Student: The target is a bacterial restriction endonuclease subunit S, and the site mixes exposed hydrocarbon with charged side chains. How can a 63-residue minibinder cover the greasy parts without stranding a charge away from water?

Target: MRCIDEEIPFKLPNTWNWCRLKSICKKIIDGSHNPPKGSELKTQYIMASSRNIVNNMISDLGNARYLNKTDFVKENSRTNVSINDIFLTTVATLGRSCIYDGIPKNLCFQRSVTIISTYISPKYLKIFFDAPHFQDVIKNNAMGTAQKGFYLNQLEVTLVCVPPKTEQERIVNRIHQLLLHIQNVEKNLN

Starting binder: MRSRREALRRAVLAYFDYILASHLSDDDDDDDEIFDELTDMLENGTPEELLDLYDEFRRAMRQ

Predicted complex (target, then binder):
């Protein structure tokens, strides 16, 4: 019983646990490896990529691929993108993420984005992904030469520190207060 | 101001890692002091002070 103890970054108190990401998630699935050819005209069905995950949000949808309904339904049956899923970029551009709030509707992804549905606080896990420790993990362990990837099998076994639910909420609230304060300071500099 | 915003965000996110590495729970007066210090640094910190604080937070992860 020493394998996980040797992998952990630091020891935890009794009520906090190191968990492999797979064990705390309902779904970890990458986007399409065989993306359909897009429609020449924009439709209401969007296939996004890592370029569309910027500044903690889905953006730049003018450059997304647009699908017909049949192709979208087929792709979405596999990934089942749902509100509160985390989208994490795992190929080429590594480590950007956002939490899905339902906008835009009819959204799926190509393989550069991994879709994560977690049993723990999505906001807590999002901050864990943004923090320097995980950013070092994803960037230092990505594989490949020309276009690096942090693949599903690496992601699934990544260790996540999981405090009790009340501590997850406390930590999220503290971090969000500070991040909001940065926005207020930025506005006042102009 | 993009570089200051980036430094502030880096420090806040390193604080998250520091909370975990230092086991700062709800009962810990040290966490309240660090939170207050970081809040002040967001308004008043120099680039060098922000970097020093970031490095302090990151050092905790190595222990």
């Amino acid at each position: 019983m020493r394998c996980i103890d040797e992998e952990i970054p630091f020891k935890l108190p009794n009520t906090w646990n190191w968990c492999r990401l797979k064990s705390i998630c309902k779904k970890i699935i990458d986007g399409s490896h065989n993306p359909p050819k897009g429609s020449e005209l924009k439709t209401q069905y969007i296939m996004a990529s890592s370029r569309n995950i910027v500044n903690n949000m889905i953006s730049d949808l003018g450059n997304a691929r647009y699908l017909n309904k049949t192709d979208f339904v087929k792709e979405n049956s596999r990934t089942n993108v749902s509100i509160n899923d985390i989208f994490l970029t795992t190929v080429a551009t590594l480590g950007r993420s956002c939490i899905y709030d339902g906008i835009p509707k009819n959204l799926c992804f190509q393989r550069s984005v991994t879709i994560i549905s977690t049993y723990i606080s999505p906001k807590y896990l999002k901050i864990f992904f943004d923090a320097p420790h995980f950013q070092d993990v994803i960037k230092n362990n990505a594989m490949g030469t020309a276009q690096k990837g942090f693949y599903l099998n690496q992601l699934e076994v990544t260790l996540v520190c999981v405090p009790p639910k009340t501590e997850q909420e406390r930590i999220v609230n503290r971090i969000h207060q500070l991040l909001l304060h940065i926005q207020n300071v930025e506005k006042n500099l102009n | 101001m993009r570089s200051r915003r980036e430094a502030l965000r880096r420090a806040v996110l390193a604080y998250f890692d520091y909370i975990l590495a230092s086991h700062l729970s709800d009962d810990d007066d040290d966490d309240d002091e660090i939170f207050d210090e970081l809040t002040d640094m967001l308004e008043n910190g120099t680039p060098e002070e922000l970097l020093d604080l970031y490095d302090e937070f990151r050092r905790a992860m190595r222990q």

Tutor: It lays its first helix across the nonpolar surface, with a loop and two more helices alongside. No binder here has been made or tested; all structures and outcomes are predictions.

Student: How would you categorise the binder mutations L8→K and D26→A: affinity-enhancing, reducing or neutral?

Tutor: Enhancing, by prediction, so this becomes the running best. Like leucine, K8 lies against target I182, but it also forms a salt bridge with target E186, replacing the one from binder R5. Position 26 keeps its backbone hydrogen bond to target E167. Either mutation could account for the gain.

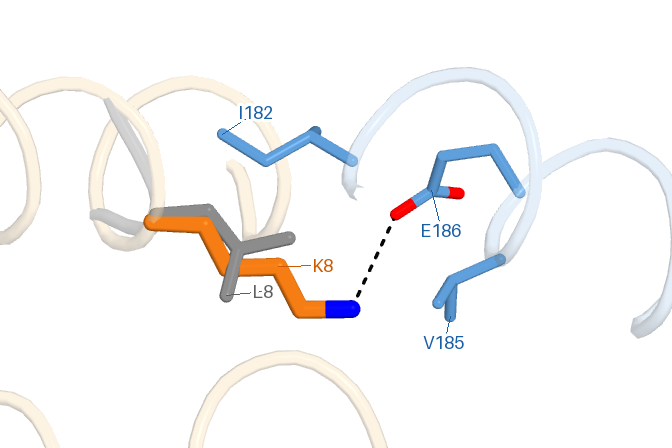
L8→K beside target I182 and E186, with the old side chain gray, the new one orange and target residues blue. These views use one predicted model apiece and draw its polar contacts as dashes; the text follows the consensus of the predictions, so the two can differ.

Student: Tell me whether A14→E with L20→I gains or loses affinity.

Tutor: It loses a great deal in the model. Binder E14 leans more on target P132, while position 20 trades target F10 and W16 for W18 and Y124. Isoleucine branches close to the backbone and may fit this aromatic pocket poorly.

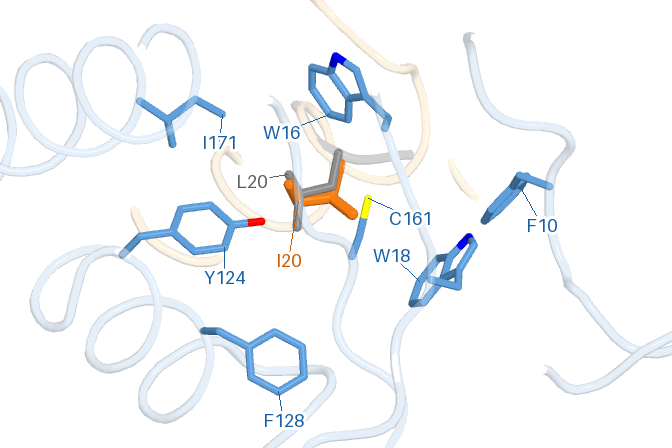
L20→I among target F10, W16, W18, Y124 and C161.

Student: Do L13→F and D31→N weaken or strengthen binding?

Tutor: Neither; predicted binding is steady, and the running best stays. Binder L13 meets target D130, whereas the ring also reaches I127, A131 and L179. Binder N31 swaps salt bridges to target R170 and R174 for a hydrogen bond to R174. A gain and a loss may cancel.

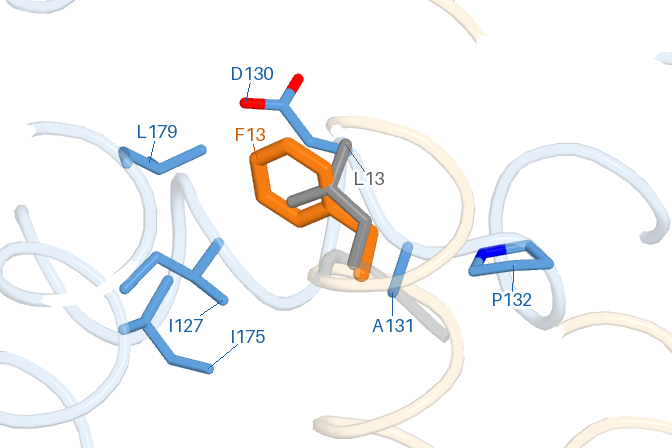
L13→F near target I127, D130, A131 and L179.

Student: Where do L24→D, L38→F and R62→Y fall?

Tutor: They are predicted to reduce affinity sharply. Binder position 24 loses its backbone hydrogen bond to target R170, and binder H23 lets go of target K11 and L12. F38 retains target L178 and Y62 finds target F10, so I suspect the disturbed loop.

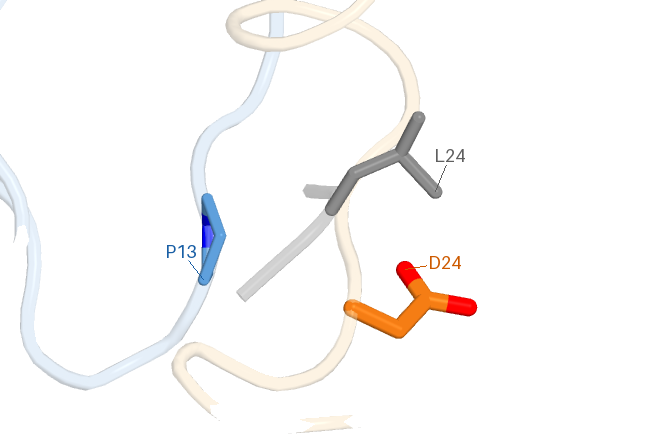
L24→D near target P13, with the old binder laid onto the new pose.

Student: Does the Y15→I, E43→D, R58→K variant gain or lose affinity?

Tutor: The computed loss is large. Binder Y15 spans target I175 and L178, but isoleucine reaches only L178. D43 hydrogen-bonds to target H181, and K58 preserves the salt bridge to target D136. Thinner nonpolar cover may be the cause, though binder K8 and L24 also lose polar links.

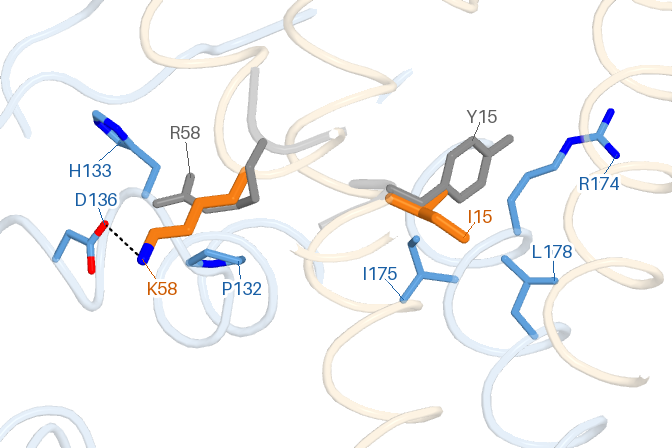
Y15→I and R58→K with target I175, L178, P132 and D136.

Student: Is binding weaker or stronger with H23→E, E43→H and Y54→A?

Tutor: Weaker, the model says. Binder H23 hydrogen-bonds to the backbone of target K11 and touches L12 and P13; glutamate holds none of these. A54 gives up the tyrosine's contact with target P132. H43 gains a hydrogen bond to target H181, apparently too little to compensate.

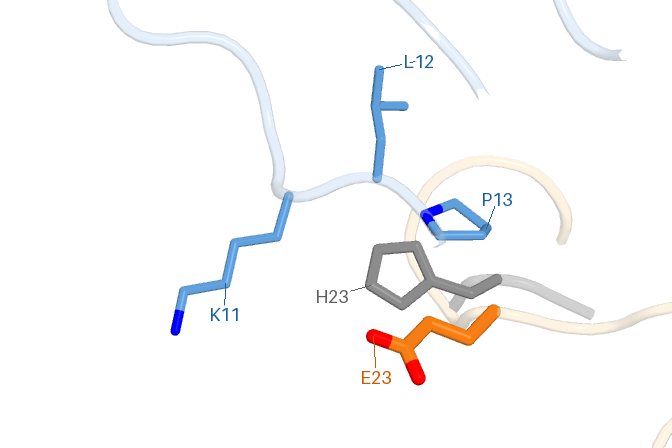
H23→E beside target K11, L12 and P13.

Student: How would you class K8→Q with T39→V?

Tutor: As neutral for predicted affinity. Binder Q8 stays against target I182 without the salt bridge to E186, which binder R5 resumes. V39 meets target H181 as threonine does. The lysine's charge seems replaceable when a neighbour can step in.

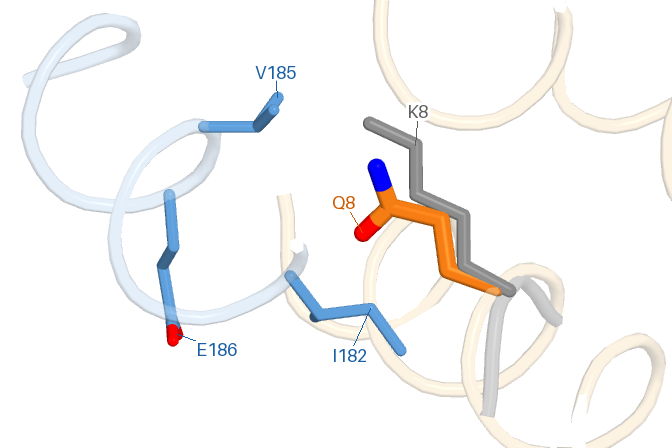
K8→Q near target I182 and E186.

Student: Is affinity gained or lost with R9→I, R58→M and M61→L?

Tutor: Neither; it is computed to be about the same. Binder position 9 remains peripheral, and L61 keeps target F10 but drops H133. M58 still rests on target P132 without arginine's salt bridge to D136, suggesting that this bridge is dispensable.

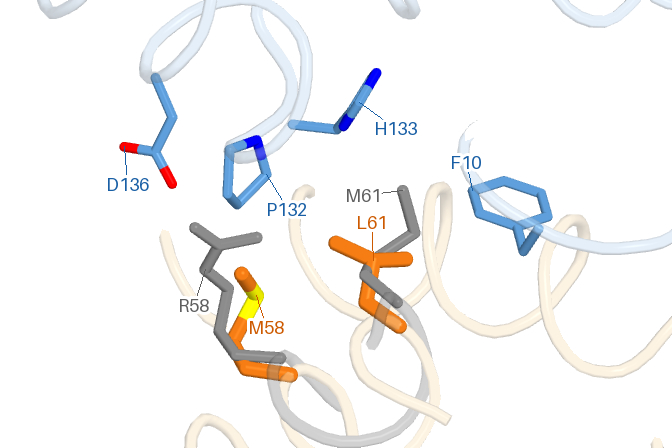
R58→M and M61→L with target F10, P132, H133 and D136.

Student: Do L20→M, D31→L and R58→W strengthen or weaken binding?

Tutor: They weaken predicted binding greatly. Binder M20 trades target F10 for Y124, and L31 cannot pair with target R170 and R174 as aspartate does. W58 adds contact with target H133 but loses the D136 bridge, while binder H23 slips off target K11 and L12. Hydrocarbon facing two arginines is one plausible cost.

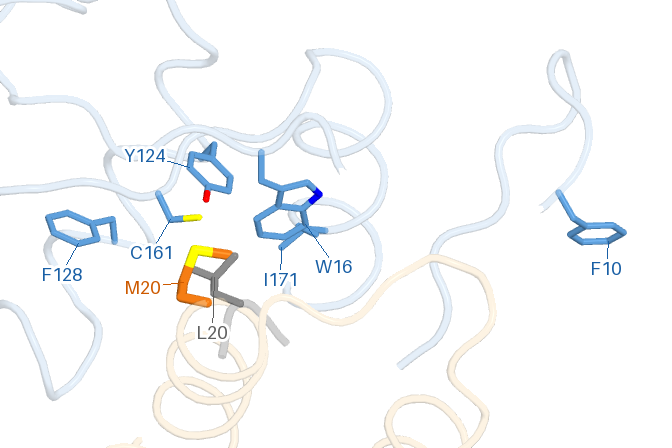
L20→M among target F10, W16, Y124 and C161.

Student: Which category fits H23→Y with R58→Q?

Tutor: Affinity-neutral, as modelled. Binder Y23 leaves target K11, L12 and P13 to lie against W16 and hydrogen-bond to W18. Q58 keeps target P132 without the D136 bridge. Binder L20 also loses target F10 and W16, so those contacts alone cannot explain the losses when it is mutated.

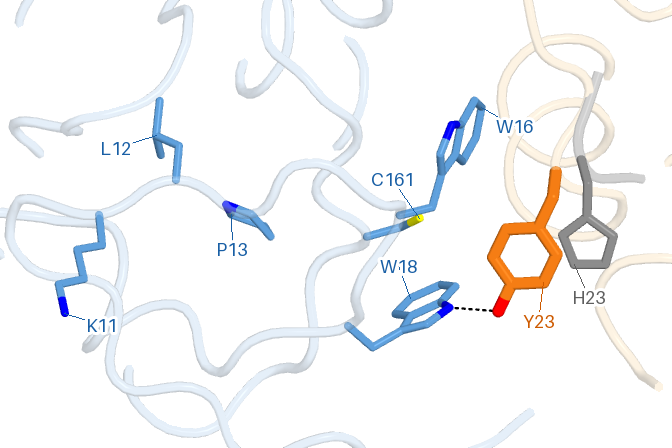
H23→Y with target K11, L12, P13, W16 and W18.

Student: Does affinity rise or fall with S25→H, L42→Y and Q63→E?

Tutor: It is expected to fall steeply. Binder H25 picks up target W16, and position 63 stays clear of the target. Binder L42 sits among target L178, H181 and I182, but tyrosine loses H181. A bulky, polar-tipped ring may suit that spot poorly.

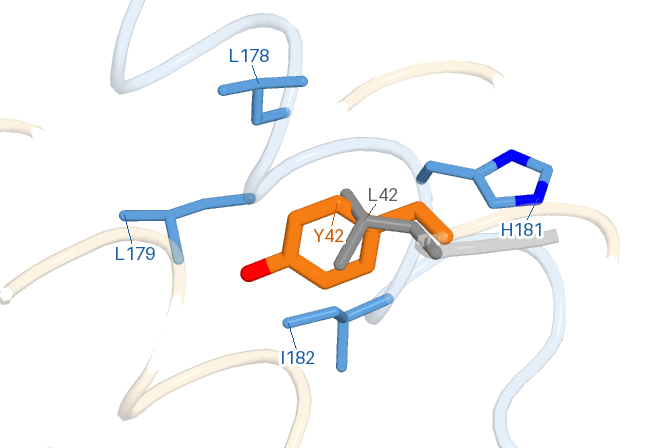
L42→Y beside target L178, H181 and I182.

Student: Do L20→F, A26→Y and M61→L loosen or tighten binding?

Tutor: The prediction is looser binding. Binder F20 exchanges target F10 for Y124 and I171. The binder loop loses backbone hydrogen bonds from position 26 to target E167 and from L24 to target R170. L61 keeps methionine's partners, so the pocket and loop are likelier causes.

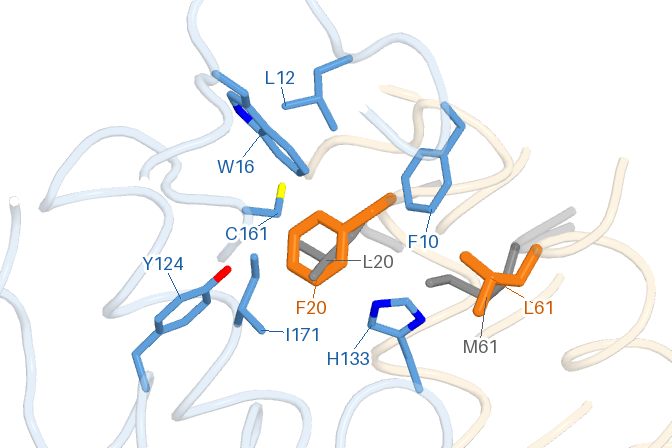
L20→F and M61→L with target F10, W16, Y124, H133 and I171.

Student: How do you categorise F16→Y with L38→P?

Tutor: As strongly reducing in the prediction, which cannot place the binder reliably. In the running best, F16 nestles among target Y124, I127, F128, A131, I171 and I175, and L38 touches target L178. A buried hydroxyl could be costly, and proline could break the binder's second helix; this step cannot separate them.

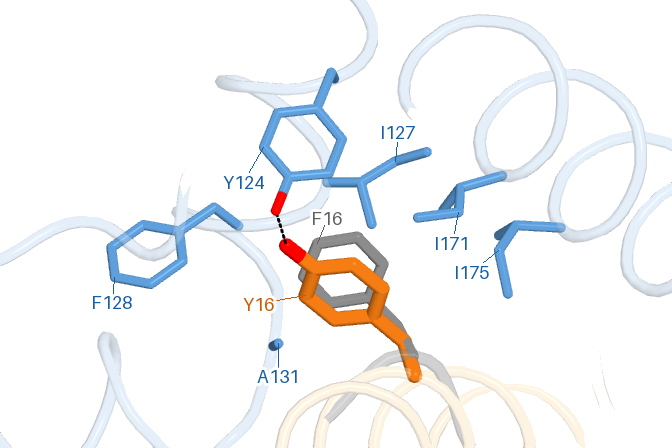
F16→Y with target Y124, I127, F128, A131, I171 and I175.

Student: Tell me whether R9→K, D17→N and R62→N gain or lose affinity.

Tutor: They lose heavily in the model. Binder N17 keeps aspartate's hydrogen bond to the backbone of target H133 but rests against that residue less, and binder L24 loses its bond to target R170. Positions 9 and 62 contribute little either way. These contacts hardly explain so large a drop.

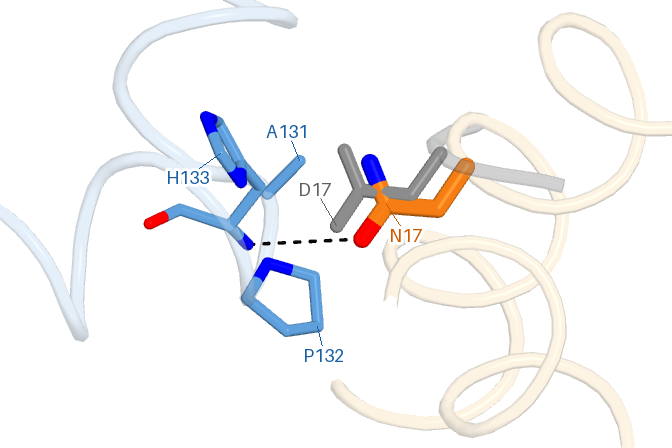
D17→N near target A131, P132 and H133.

Student: Do E43→D and M61→K weaken or strengthen binding?

Tutor: Neither; it is predicted to hold steady. Binder E43 only grazes target H181, while aspartate hydrogen-bonds to it. K61 largely abandons methionine's contacts with target F10 and H133. Both positions appear tolerant, unless their effects cancel.

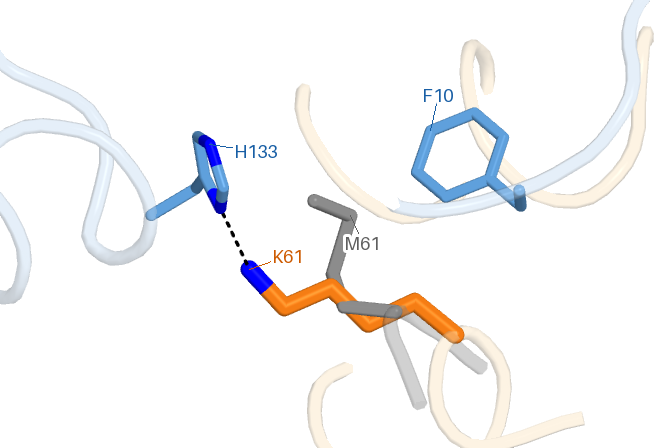
M61→K beside target F10 and H133.

Student: Where would you place L13→F, T39→S and L42→F?

Tutor: They reduce computed affinity. Binder F13 again extends to target I127, A131 and L179, but S39 loses threonine's contact with target H181. F42 keeps leucine's partners, though perhaps with a poorer fit. The cost plausibly lies in the binder's second helix.

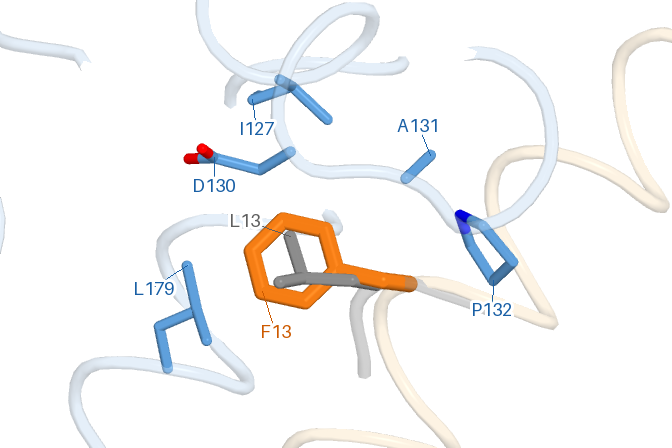
L13→F with target I127, D130, A131 and L179.

Student: Does the L13→Y, H23→G, D30→E variant gain or lose affinity?

Tutor: It gains predicted affinity and becomes the running best. Binder Y13 adds target I127, A131 and L179 to leucine's contact with D130. G23 gives up the hydrogen bond to target K11, and position 30 remains without a lasting partner. The ring may help, but phenylalanine reaches the same residues without a net gain in its steps. The hydroxyl or a more flexible loop could also matter.

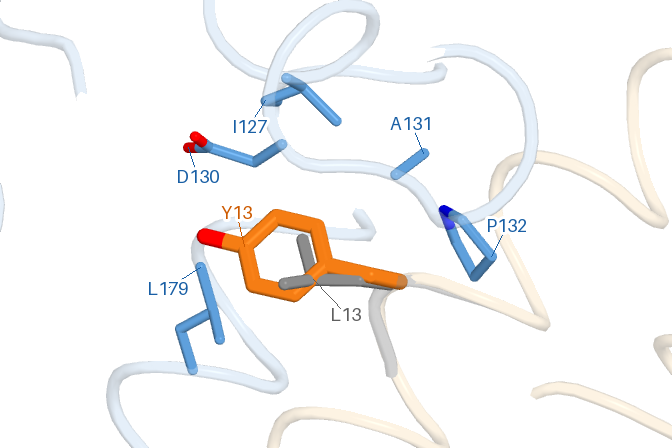
L13→Y beside target I127, D130, A131 and L179.

Student: Which design is best overall?

Tutor: That one. It carries L8→K, D26→A, L13→Y, H23→G and D30→E, and is predicted to bind better than the start, with a confidently modelled interface.

Final binder: MRSRREAKRRAVYAYFDYILASGLSADDDEDDEIFDELTDMLENGTPEELLDLYDEFRRAMRQ

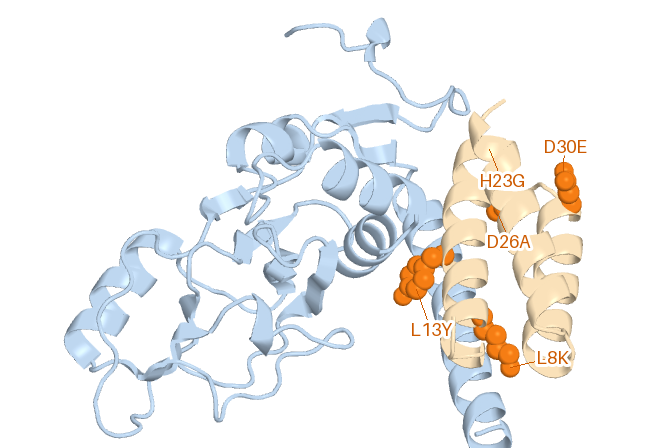
The final complex, with the target pale blue, the binder pale orange and side chains that differ from the start as orange spheres.

Student: So what does this target want from a binder?

Tutor: The predictions favor a nonpolar core of binder V12, F16, I19 and L20 over the target surface running from F128 to I171, I175 and L179. Y15, F35, L38 and L42 cover target L178, and tyrosine suits position 13. Around that core, they favor binder D17 at target H133, acidic D31 and D32 facing target R174, and loop backbone bonds to target E167 and R170. Binder positions 8, 23, 43, 58 and 61 allow some variety.

They discourage replacing binder L20, shrinking Y15, putting rings at 42, hydrocarbon at 31, a hydroxyl on F16 or proline in the second helix. Since every step combines mutations, each of these preferences is an inference.